# Substitutions in a minibinder designed against pyrophosphatase PpaX

The target was the pyrophosphatase PpaX.

Target sequence: MQIKENNIMAKINTVLFDFDGTIMDTNNVILQSWQHTFRTVEGKERPREEILSTFGEPLYVTMEKKLPQISVEEGAAIYRGFHYDHFTDLISLFPGIIELLEELKKRGIKIGLVTSRLRHTTEIGLNKFDMMKYFDSIVTCDDTEKFKPDPEPALVALQQLDAKPEETLMVGDSLYDILCARGAGIRSALVGWALAVSEEEKTGKDAPDYIIEKAEDLLEIL

Starting binder sequence: MKIEAEVSYSSWIEAELKTDDGKIFYFVTDENLSKSELKERFQEFLKSKGIDVDPKDITLYFEQF

This is the structural model for those sequences.
């Protein structure tokens, strides 16, 4: 916990969460979709760490690099076929998320979701884990013209929650969450399970206000 | 002609553009674009492929892969 916390003391009464990579863990469905593709094309799996190192790259860029022996069209069809068929079965929550949301509700903290995902598929994920009840506002790509890193999604959430930016914390797993929050005048927290933010980005000009290692650590900031 | 664009938007924009007749085109950029800017870029991209469409006939679907 940073000594600066005491010196920047607007109390947080509103938390905005990103969904994919923050609350909902899609890493396993992505990993298994790649392993299915490698098994189909090469007859074997590849080391887990090799696949993880590609997370964040566009599908067809990784496909062309890793499986140049087939067309991107063929490889993408294999990958997406598995991904689509197994999405709901293979998604999970990151550890401690439900307990965190329950504690935030107990404290009377307003909770928003801010995602670039469609409302329909967002609700499928939320309903799988019985999580709709925790969110006082759900802002999806359906609600905005612009996407993260533009602040519009966060600003829409603030309006729906009747929340002040200085009393709000945005929690996410990507640089785009941090930049979106900054543009809206909102403090940011990067989750420690984030895979797409480099060490340089964590400490550079676009660094988050906070980095948390476990979901429960968020409670130390509030 | 109607275009269905399946878009993944993160540090990169990646899209699969599917035409009414079943052709599939892949688009990628590192630009930050709004919905209307995406449709204009897709129109421009498809025009380079010989396909002339109005941006209003491009439907965006956002997924993570």
């Amino acid at each position: 916990m940073q000594i600066k916390e005491n010196n920047i003391m607007a109390k947080i009464n509103t938390v905005l969460f990103d969904f994919d990579g923050t609350i909902m863990d899609t890493n396993n469905v992505i990993l298994q979709s790649w392993q299915h593709t490698f098994r189909t094309v090469e007859g074997k799996e590849r080391p887990r760490e090799e696949i993880l190192s590609t997370f964040g790259e566009p599908l067809y860029v990784t496909m062309e690099k890793k499986l140049p022996q087939i067309s991107v069209e063929e490889g993408a069809a294999i990958y997406r076929g598995f991904h689509y068929d197994h999405f709901t079965d293979l998604i999970s929550l990151f550890p401690g998320i439900i307990e965190l949301l329950e504690e935030l509700k107990k404290r009377g903290i307003k909770i928003g979701l801010v995602t670039s995902r469609l409302r329909h598929t967002t609700e499928i994920g939320l309903n799988k884990f019985d999580m709709m009840k925790y969110f006082d506002s759900i802002v999806t790509c359906d609600d905005t013209e612009k996407f993260k890193p533009d602040p519009e999604p966060a600003l829409v959430a603030l309006q729906q929650l009747d929340a002040k930016p200085e009393e709000t914390l945005m929690v996410g797993d990507s640089l785009y969450d941090i930049l979106c929050a900054r543009g809206a005048g909102i403090r940011s927290a990067l989750v420690g399970w984030a895979l797409a933010v480099s060490e340089e980005e964590k400490t550079g000009k676009d660094a988050p206000d906070y980095i948390i290692e476990k979901a429960e650590d968020l409670l130390e900031i509030l | 002609m109607k275009i269905e664009a399946e878009v993944s938007y993160s540090s990169w924009i990646e899209a699969e553009l599917k035409t009414d007749d079943g052709k599939i085109f892949y688009f990628v950029t590192d630009e930050n674009l709004s919905k209307s800017e995406l449709k204009e870029r897709f129109q421009e991209f498809l025009k380079s492929k010989g396909i002339d469409v109005d941006p209003k006939d491009i439907t965006l679907y956002f997924e993570q892969f």

All structures and binding outcomes described here were computed, and none was measured.

## Trial 1

The binder substitutions S34→T + F62→H + Q64→K underperformed the starting design in silico by a wide margin. In the binder, S34 had hydrogen-bonded to target E145, F62 had rested against target C141 and F147, and Q64 had made only glancing contacts. The variant could not be placed reliably. A more polar ring at position 62 may have suited those nonpolar neighbours less well, but no substitution was isolated.

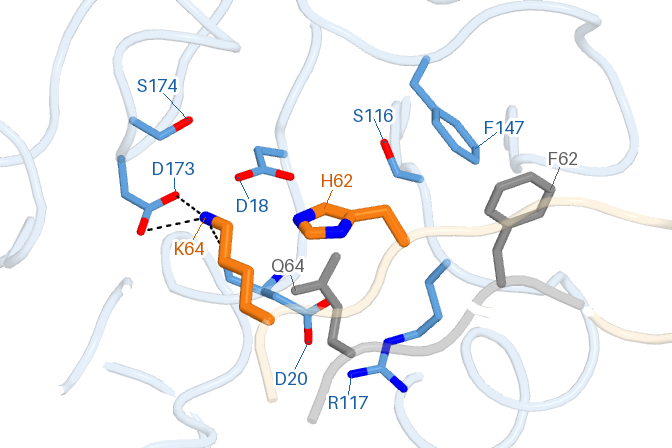
Binder Q64→K and F62→H near target D20, R117 and F147, with old side chains in gray, new ones in orange and target residues in blue. In every panel, a dashed line is a polar contact in that particular model; only those that persist from model to model count as bonds in the text.

## Trial 2

W12→L + E63→K was predicted to be severely damaging. Binder loop residue W12 had lain against target P58, while E63 had only grazed target L118 and T121. No dependable complex emerged, so removing the aromatic ring could not be weighed against reversing the charge.

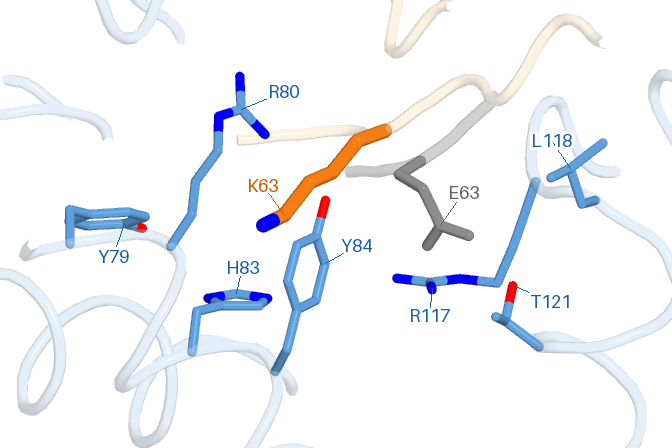
Binder E63→K near target R80, R117, L118 and T121.

## Trial 3

With E16→W + Y26→K + K35→Y, predicted affinity fell steeply. Binder E16 had formed a salt bridge with target R80, and Y26 had touched target E73. From the binder's helix, K35 had hydrogen-bonded to the target backbone at C141 and T144. Tyrosine cannot readily mimic lysine's flexible ammonium group, but without a credible placement the cause remained open.

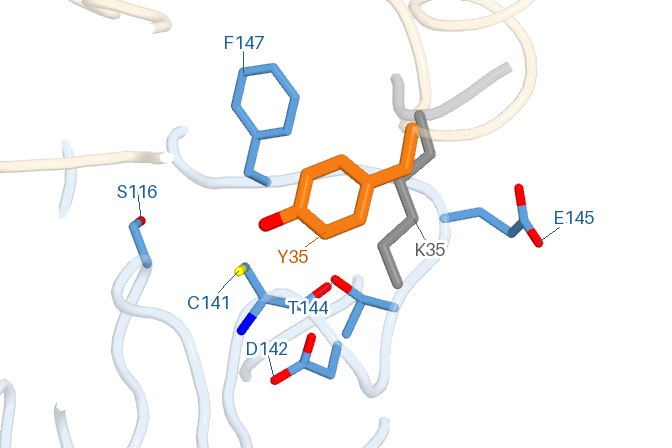
Binder K35→Y beside target C141, T144, E145 and F147.

## Trial 4

Y9→D + K35→R came out behind in the prediction. Both original binder residues had leaned on target F147, and the variant's position was uncertain. Aspartate may have been a poor partner for that aromatic ring, or arginine too broad for the site that held the lysine.

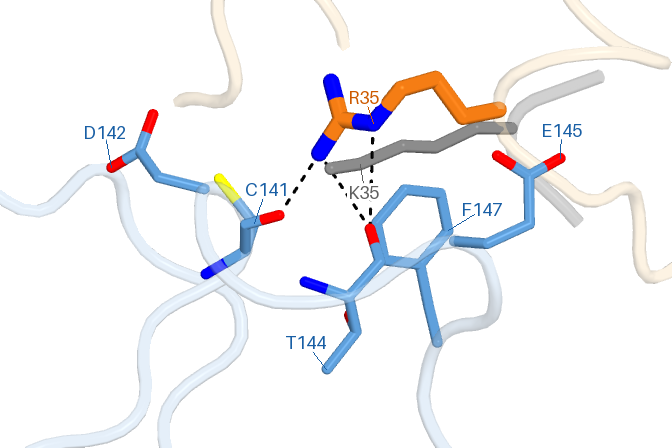
Binder K35→R beside target C141, D142, T144 and E145.

## Trial 5

E14→L + N32→D greatly underperformed in silico. On the binder's second strand, E14 had hydrogen-bonded to the backbone of target L59 and Y60. Binder N32 had contacted target P149 and hydrogen-bonded to target Y176. No reliable arrangement was found. A carboxylate suits the exposed amides at the start of a helix, and leucine cannot accept such bonds, which plausibly contributed.

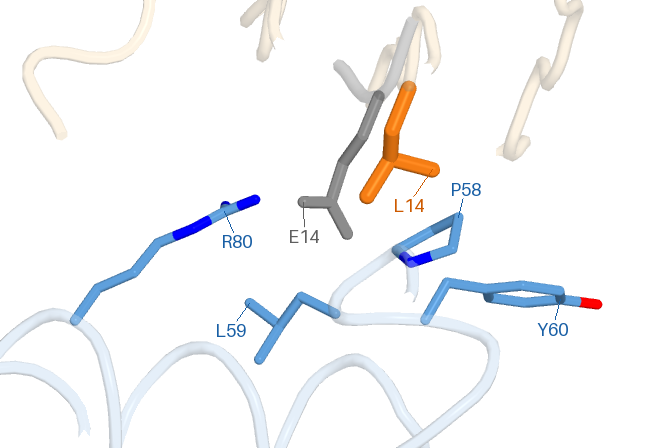
Binder E14→L at target P58, L59 and Y60.

## Trial 6

F62→Q + F65→V was predicted to be tolerated, with no clear gain, and was not kept. The binder shifted: Q62 still met target F147 and made backbone hydrogen bonds to target S116 and R117, while V65 only skimmed target R80 and H83, where F65 had rested. Binder E4 reached target L118 and H120, but W12 and E14 left target P58. Gains and losses may have cancelled.

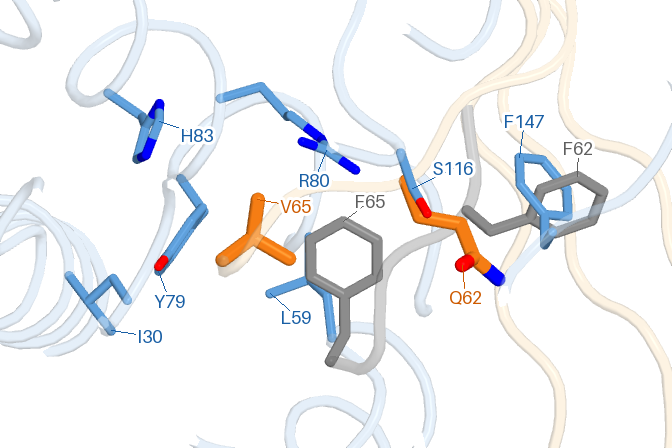
Binder F62→Q and F65→V near target R80, H83, S116 and F147, with the old binder superimposed on the new pose.

## Trial 7

For K35→Q + L38→M + E63→P, predicted affinity fell sharply. Of the original binder residues, only K35 had been closely engaged, with target C141, T144, E145 and F147. Its shorter, neutral replacement was a reasonable suspect, although proline could also have distorted the binder's tail. The modelled complex was too uncertain to distinguish these explanations.

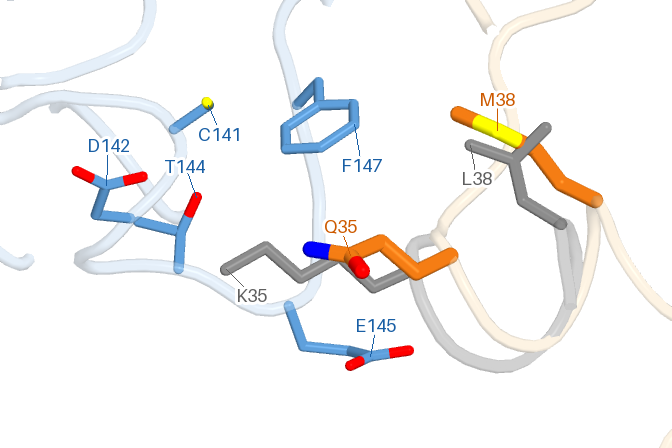
Binder K35→Q and L38→M near target C141, E145 and F147.

## Trial 8

W12→D + E14→Q came out far behind in the prediction. Binder W12 and E14 had both covered target P58, and no trustworthy placement was obtained for the variant. Glutamine retains glutamate's length but lacks its charge, so it may have held the target's L59 and Y60 backbone less well. The loss of tryptophan confounded that reading.

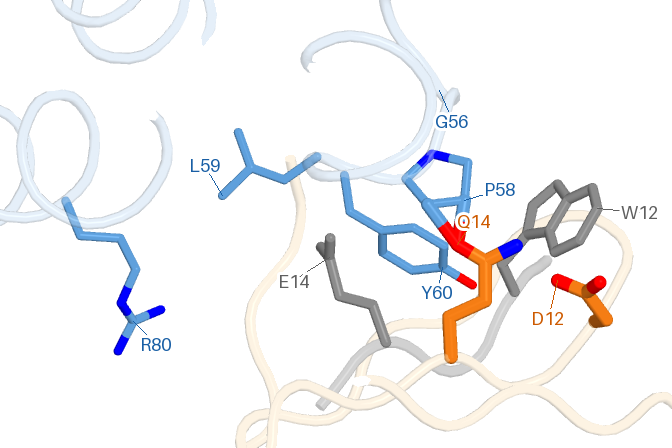
Binder E14→Q and W12→D near target G56, P58, L59 and Y60.

## Trial 9

N32→G + D54→E + E63→F was predicted to be damaging. Glycine removed the binder side chain that had met target P149 and Y176, whereas binder D54 had no lasting contact and E63 only marginal ones. The new interface could not be modelled with confidence, leaving the cause unresolved.

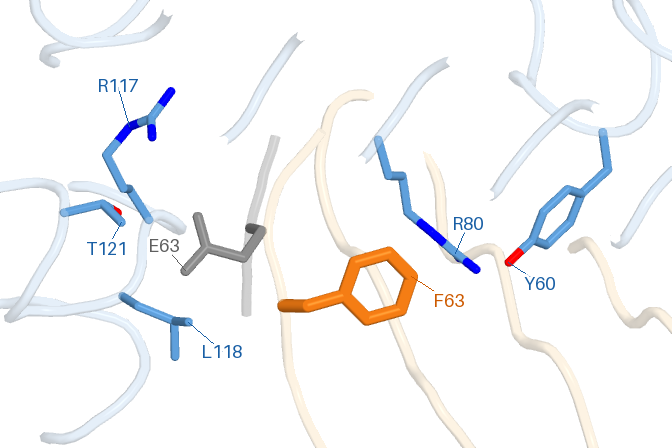
Binder E63→F near target R80, R117, L118 and T121.

## Trial 10

E14→L + Y26→E underperformed heavily in silico. Leucine again removed the binder's carboxylate from the target backbone at L59 and Y60, and the new glutamate replaced a tyrosine that had lain against target E73. Lost hydrogen bonds and repulsion between acids were both plausible, though there was no reliable complex to check them against.

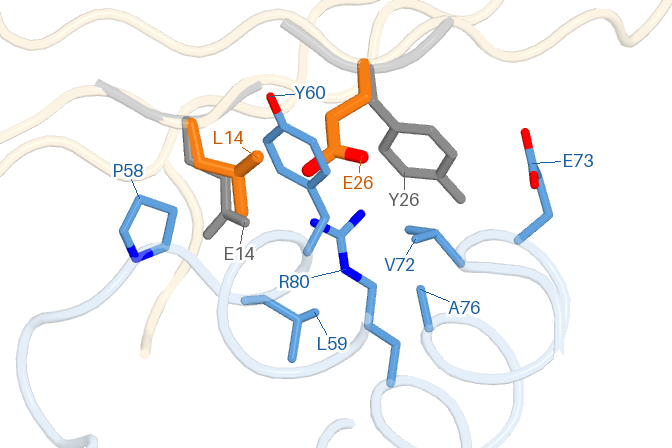
Binder E14→L and Y26→E near target L59, Y60 and E73, with the variant superimposed on the earlier design's pose.

## Trial 11

Y9→V + S10→G outperformed the starting design in silico by a wide margin and became the running best. On the binder's first strand, valine preserved the contact with target F147, and glycine, like serine, only brushed target Y176. Binder F65 gained a contact with target Y60. These small differences did not explain so large an effect. Valine's preference for strands or glycine's freedom in turns may have helped.

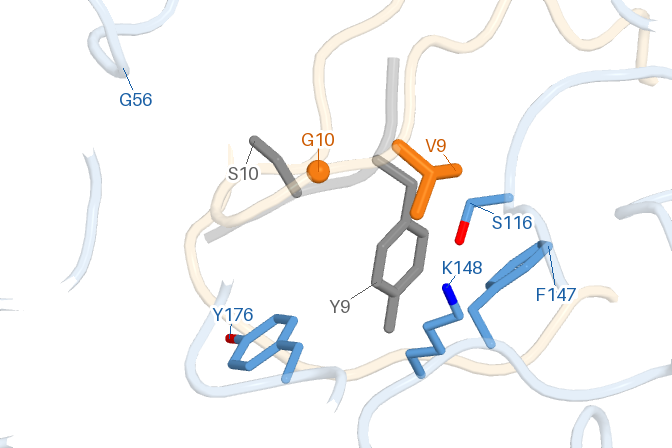
Binder Y9→V and S10→G near target F147, K148 and Y176.

## Trial 12

With E16→I + Q64→D, predicted affinity rose, and both substitutions joined the running best. Binder position 16 gave up a salt bridge to target R80 and a hydrogen bond to target Y60, and its isoleucine lay against target Y60 and E73. Where Q64 had simply touched target R117, D64 formed a salt bridge with it and hydrogen-bonded to target T121 and the L118 backbone, a cluster of donors well suited to a carboxylate.

Elsewhere, binder W12 and Y26 gained hydrogen bonds to target G56 and E64 respectively, while binder E6 lost its salt bridge to target R80. The aspartate's network was an attractive explanation, but neither substitution was tested alone.

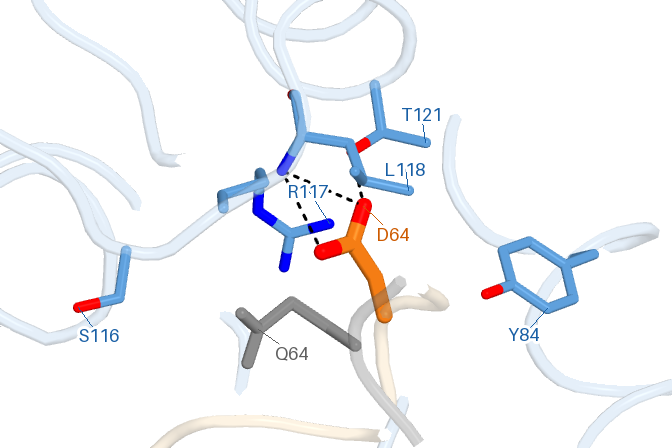
Binder Q64→D among target Y84, R117, L118 and T121.

## Trial 13

W12→D + I16→M came out level with the running best in the prediction and was not retained. Binder D12 still touched target P58 but lost the hydrogen bond to the G56 backbone. M16 kept isoleucine's partners and also reached target V72. Tryptophan thus appeared dispensable in this setting, casting more suspicion on E14→Q in trial 8.

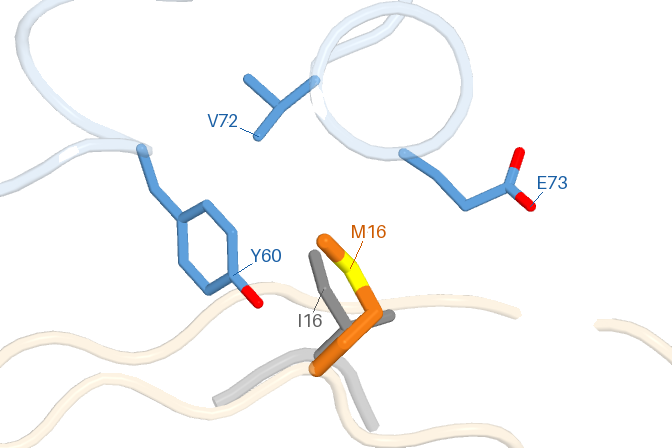
Binder I16→M beside target Y60, V72 and E73.

## Trial 14

E14→I + S34→R + F62→I was predicted to be highly damaging. The binder lost the carboxylate bonded to target L59 and Y60, the hydroxyl bonded to target E145, and a ring beside target F147. No convincing placement remained. The result fitted a need for E14 without isolating it.

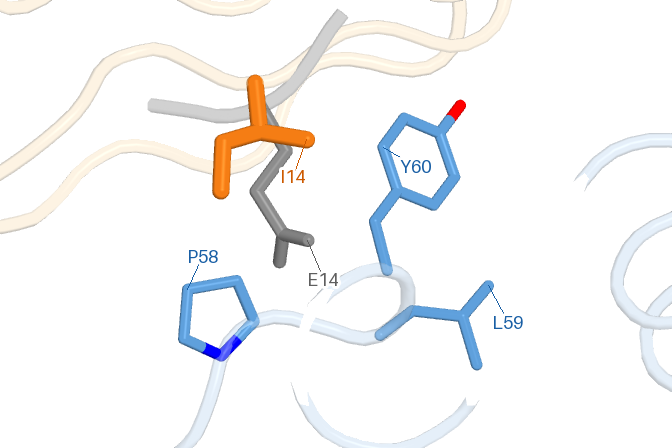
Binder E14→I at target P58, L59 and Y60.

## Trial 15

After E14→S + L33→F, predicted affinity fell far below that of the running best. Binder S14 still touched target Y60 but lost the backbone hydrogen bonds and the contacts with target P58 and L59. Binder W12 and Y26 also lost their hydrogen bonds. Position 33 stayed at the fringe of target F147, so serine's short reach seemed the likelier cause.

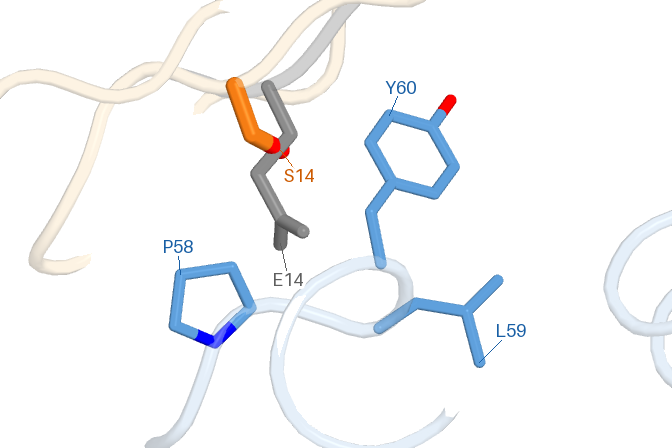
Binder E14→S at target P58, L59 and Y60.

## Trial 16

I24→V + Q43→A + F65→P was predicted to be advantageous and was carried forward. Binder V24 kept the contact with target E73, helical position 43 remained without a steady partner, and terminal P65, like the phenylalanine before it, only grazed target R80 and H83. The backbone of binder D64 gained a hydrogen bond to target R80. Proline may have steadied the tail, although the credit could not be apportioned.

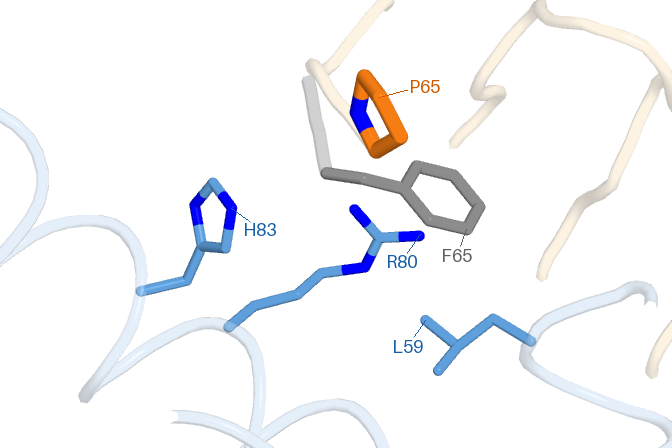
Binder F65→P near target L59, R80 and H83.

## Trial 17

S36→A + F62→W left predicted affinity essentially unchanged, and the running best stood. Binder A36 kept its backbone hydrogen bond to target E145 but lacked serine's side-chain bond, while the larger W62 reached target L118 as well as F147. Binder S34 lost its bond to target E145, and E63 its salt bridge to target R80. Added nonpolar contact may have offset these polar losses.

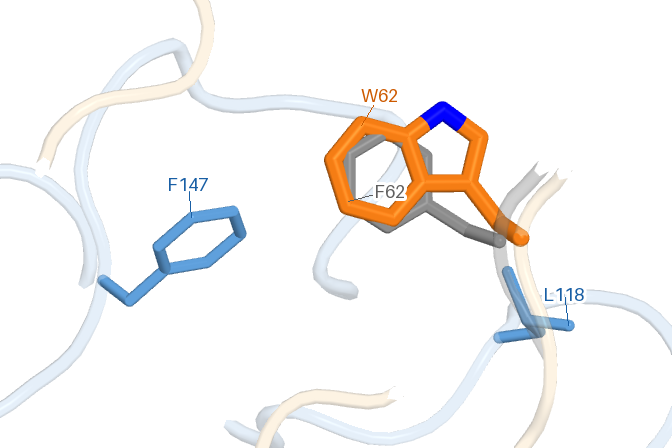
Binder F62→W beside target L118 and F147.

## Trial 18

E14→D + D30→T came out far behind in the prediction. Binder D14 preserved the hydrogen bonds to the target's L59 and Y60 backbone but no longer nestled against L59, and position 30 remained peripheral to target Y176. Binder W12 and Y26 lost their bonds to target G56 and E64. The shorter acid may have reached its partners only by displacing neighbouring contacts, though an effect of T30 could not be excluded.

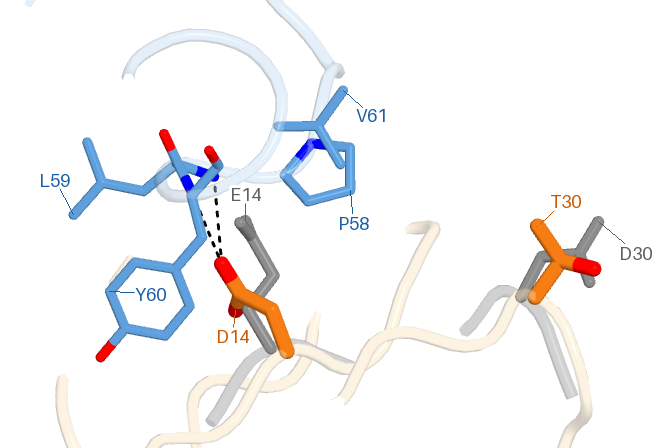
Binder E14→D and D30→T, with target P58, L59, Y60 and V61.

## The final design and what the predictions favored

The best design overall was that of trial 16, which far outperformed the start in silico and had a confidently modelled interface. It carried Y9→V + S10→G + E16→I + I24→V + Q43→A + Q64→D + F65→P.

Final binder sequence: MKIEAEVSVGSWIEAILKTDDGKVFYFVTDENLSKSELKERFAEFLKSKGIDVDPKDITLYFEDP

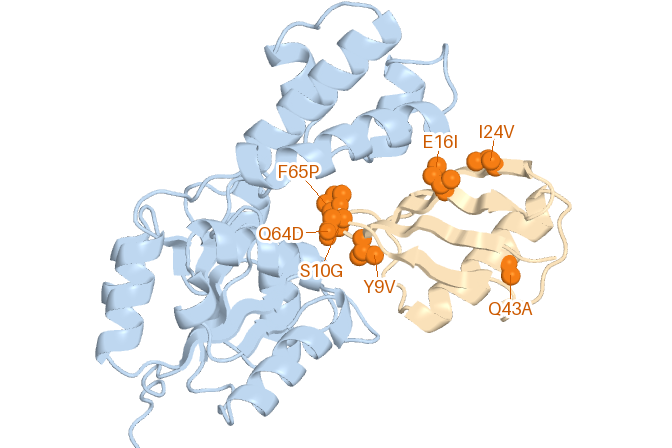
The whole final complex, with the target in pale blue, the binder in pale orange and side chains that differ from the start as orange spheres.

The predictions favored glutamate at binder position 14, bonded to the backbone of target L59 and Y60, and lysine at 35, bonded to the backbone of target C141 and T144. Every variant that replaced either fell behind, even with conservative replacements, although other substitutions always accompanied them. Aspartate at 64 supplied a further polar attachment at target R117, L118 and T121.

Around these sites, the favored binder had valine at 9 against target F147, followed by glycine at 10, a nonpolar side chain at 16 against target Y60, and tyrosine at 26 bonded to target E64. Binder positions 12, 36, 62 and 65 accepted other side chains in some combinations. The predictions argued chiefly against shortening or neutralizing binder E14 and replacing K35, and more tentatively against placing an acid at 9 beside target F147 or at 26 beside target E73.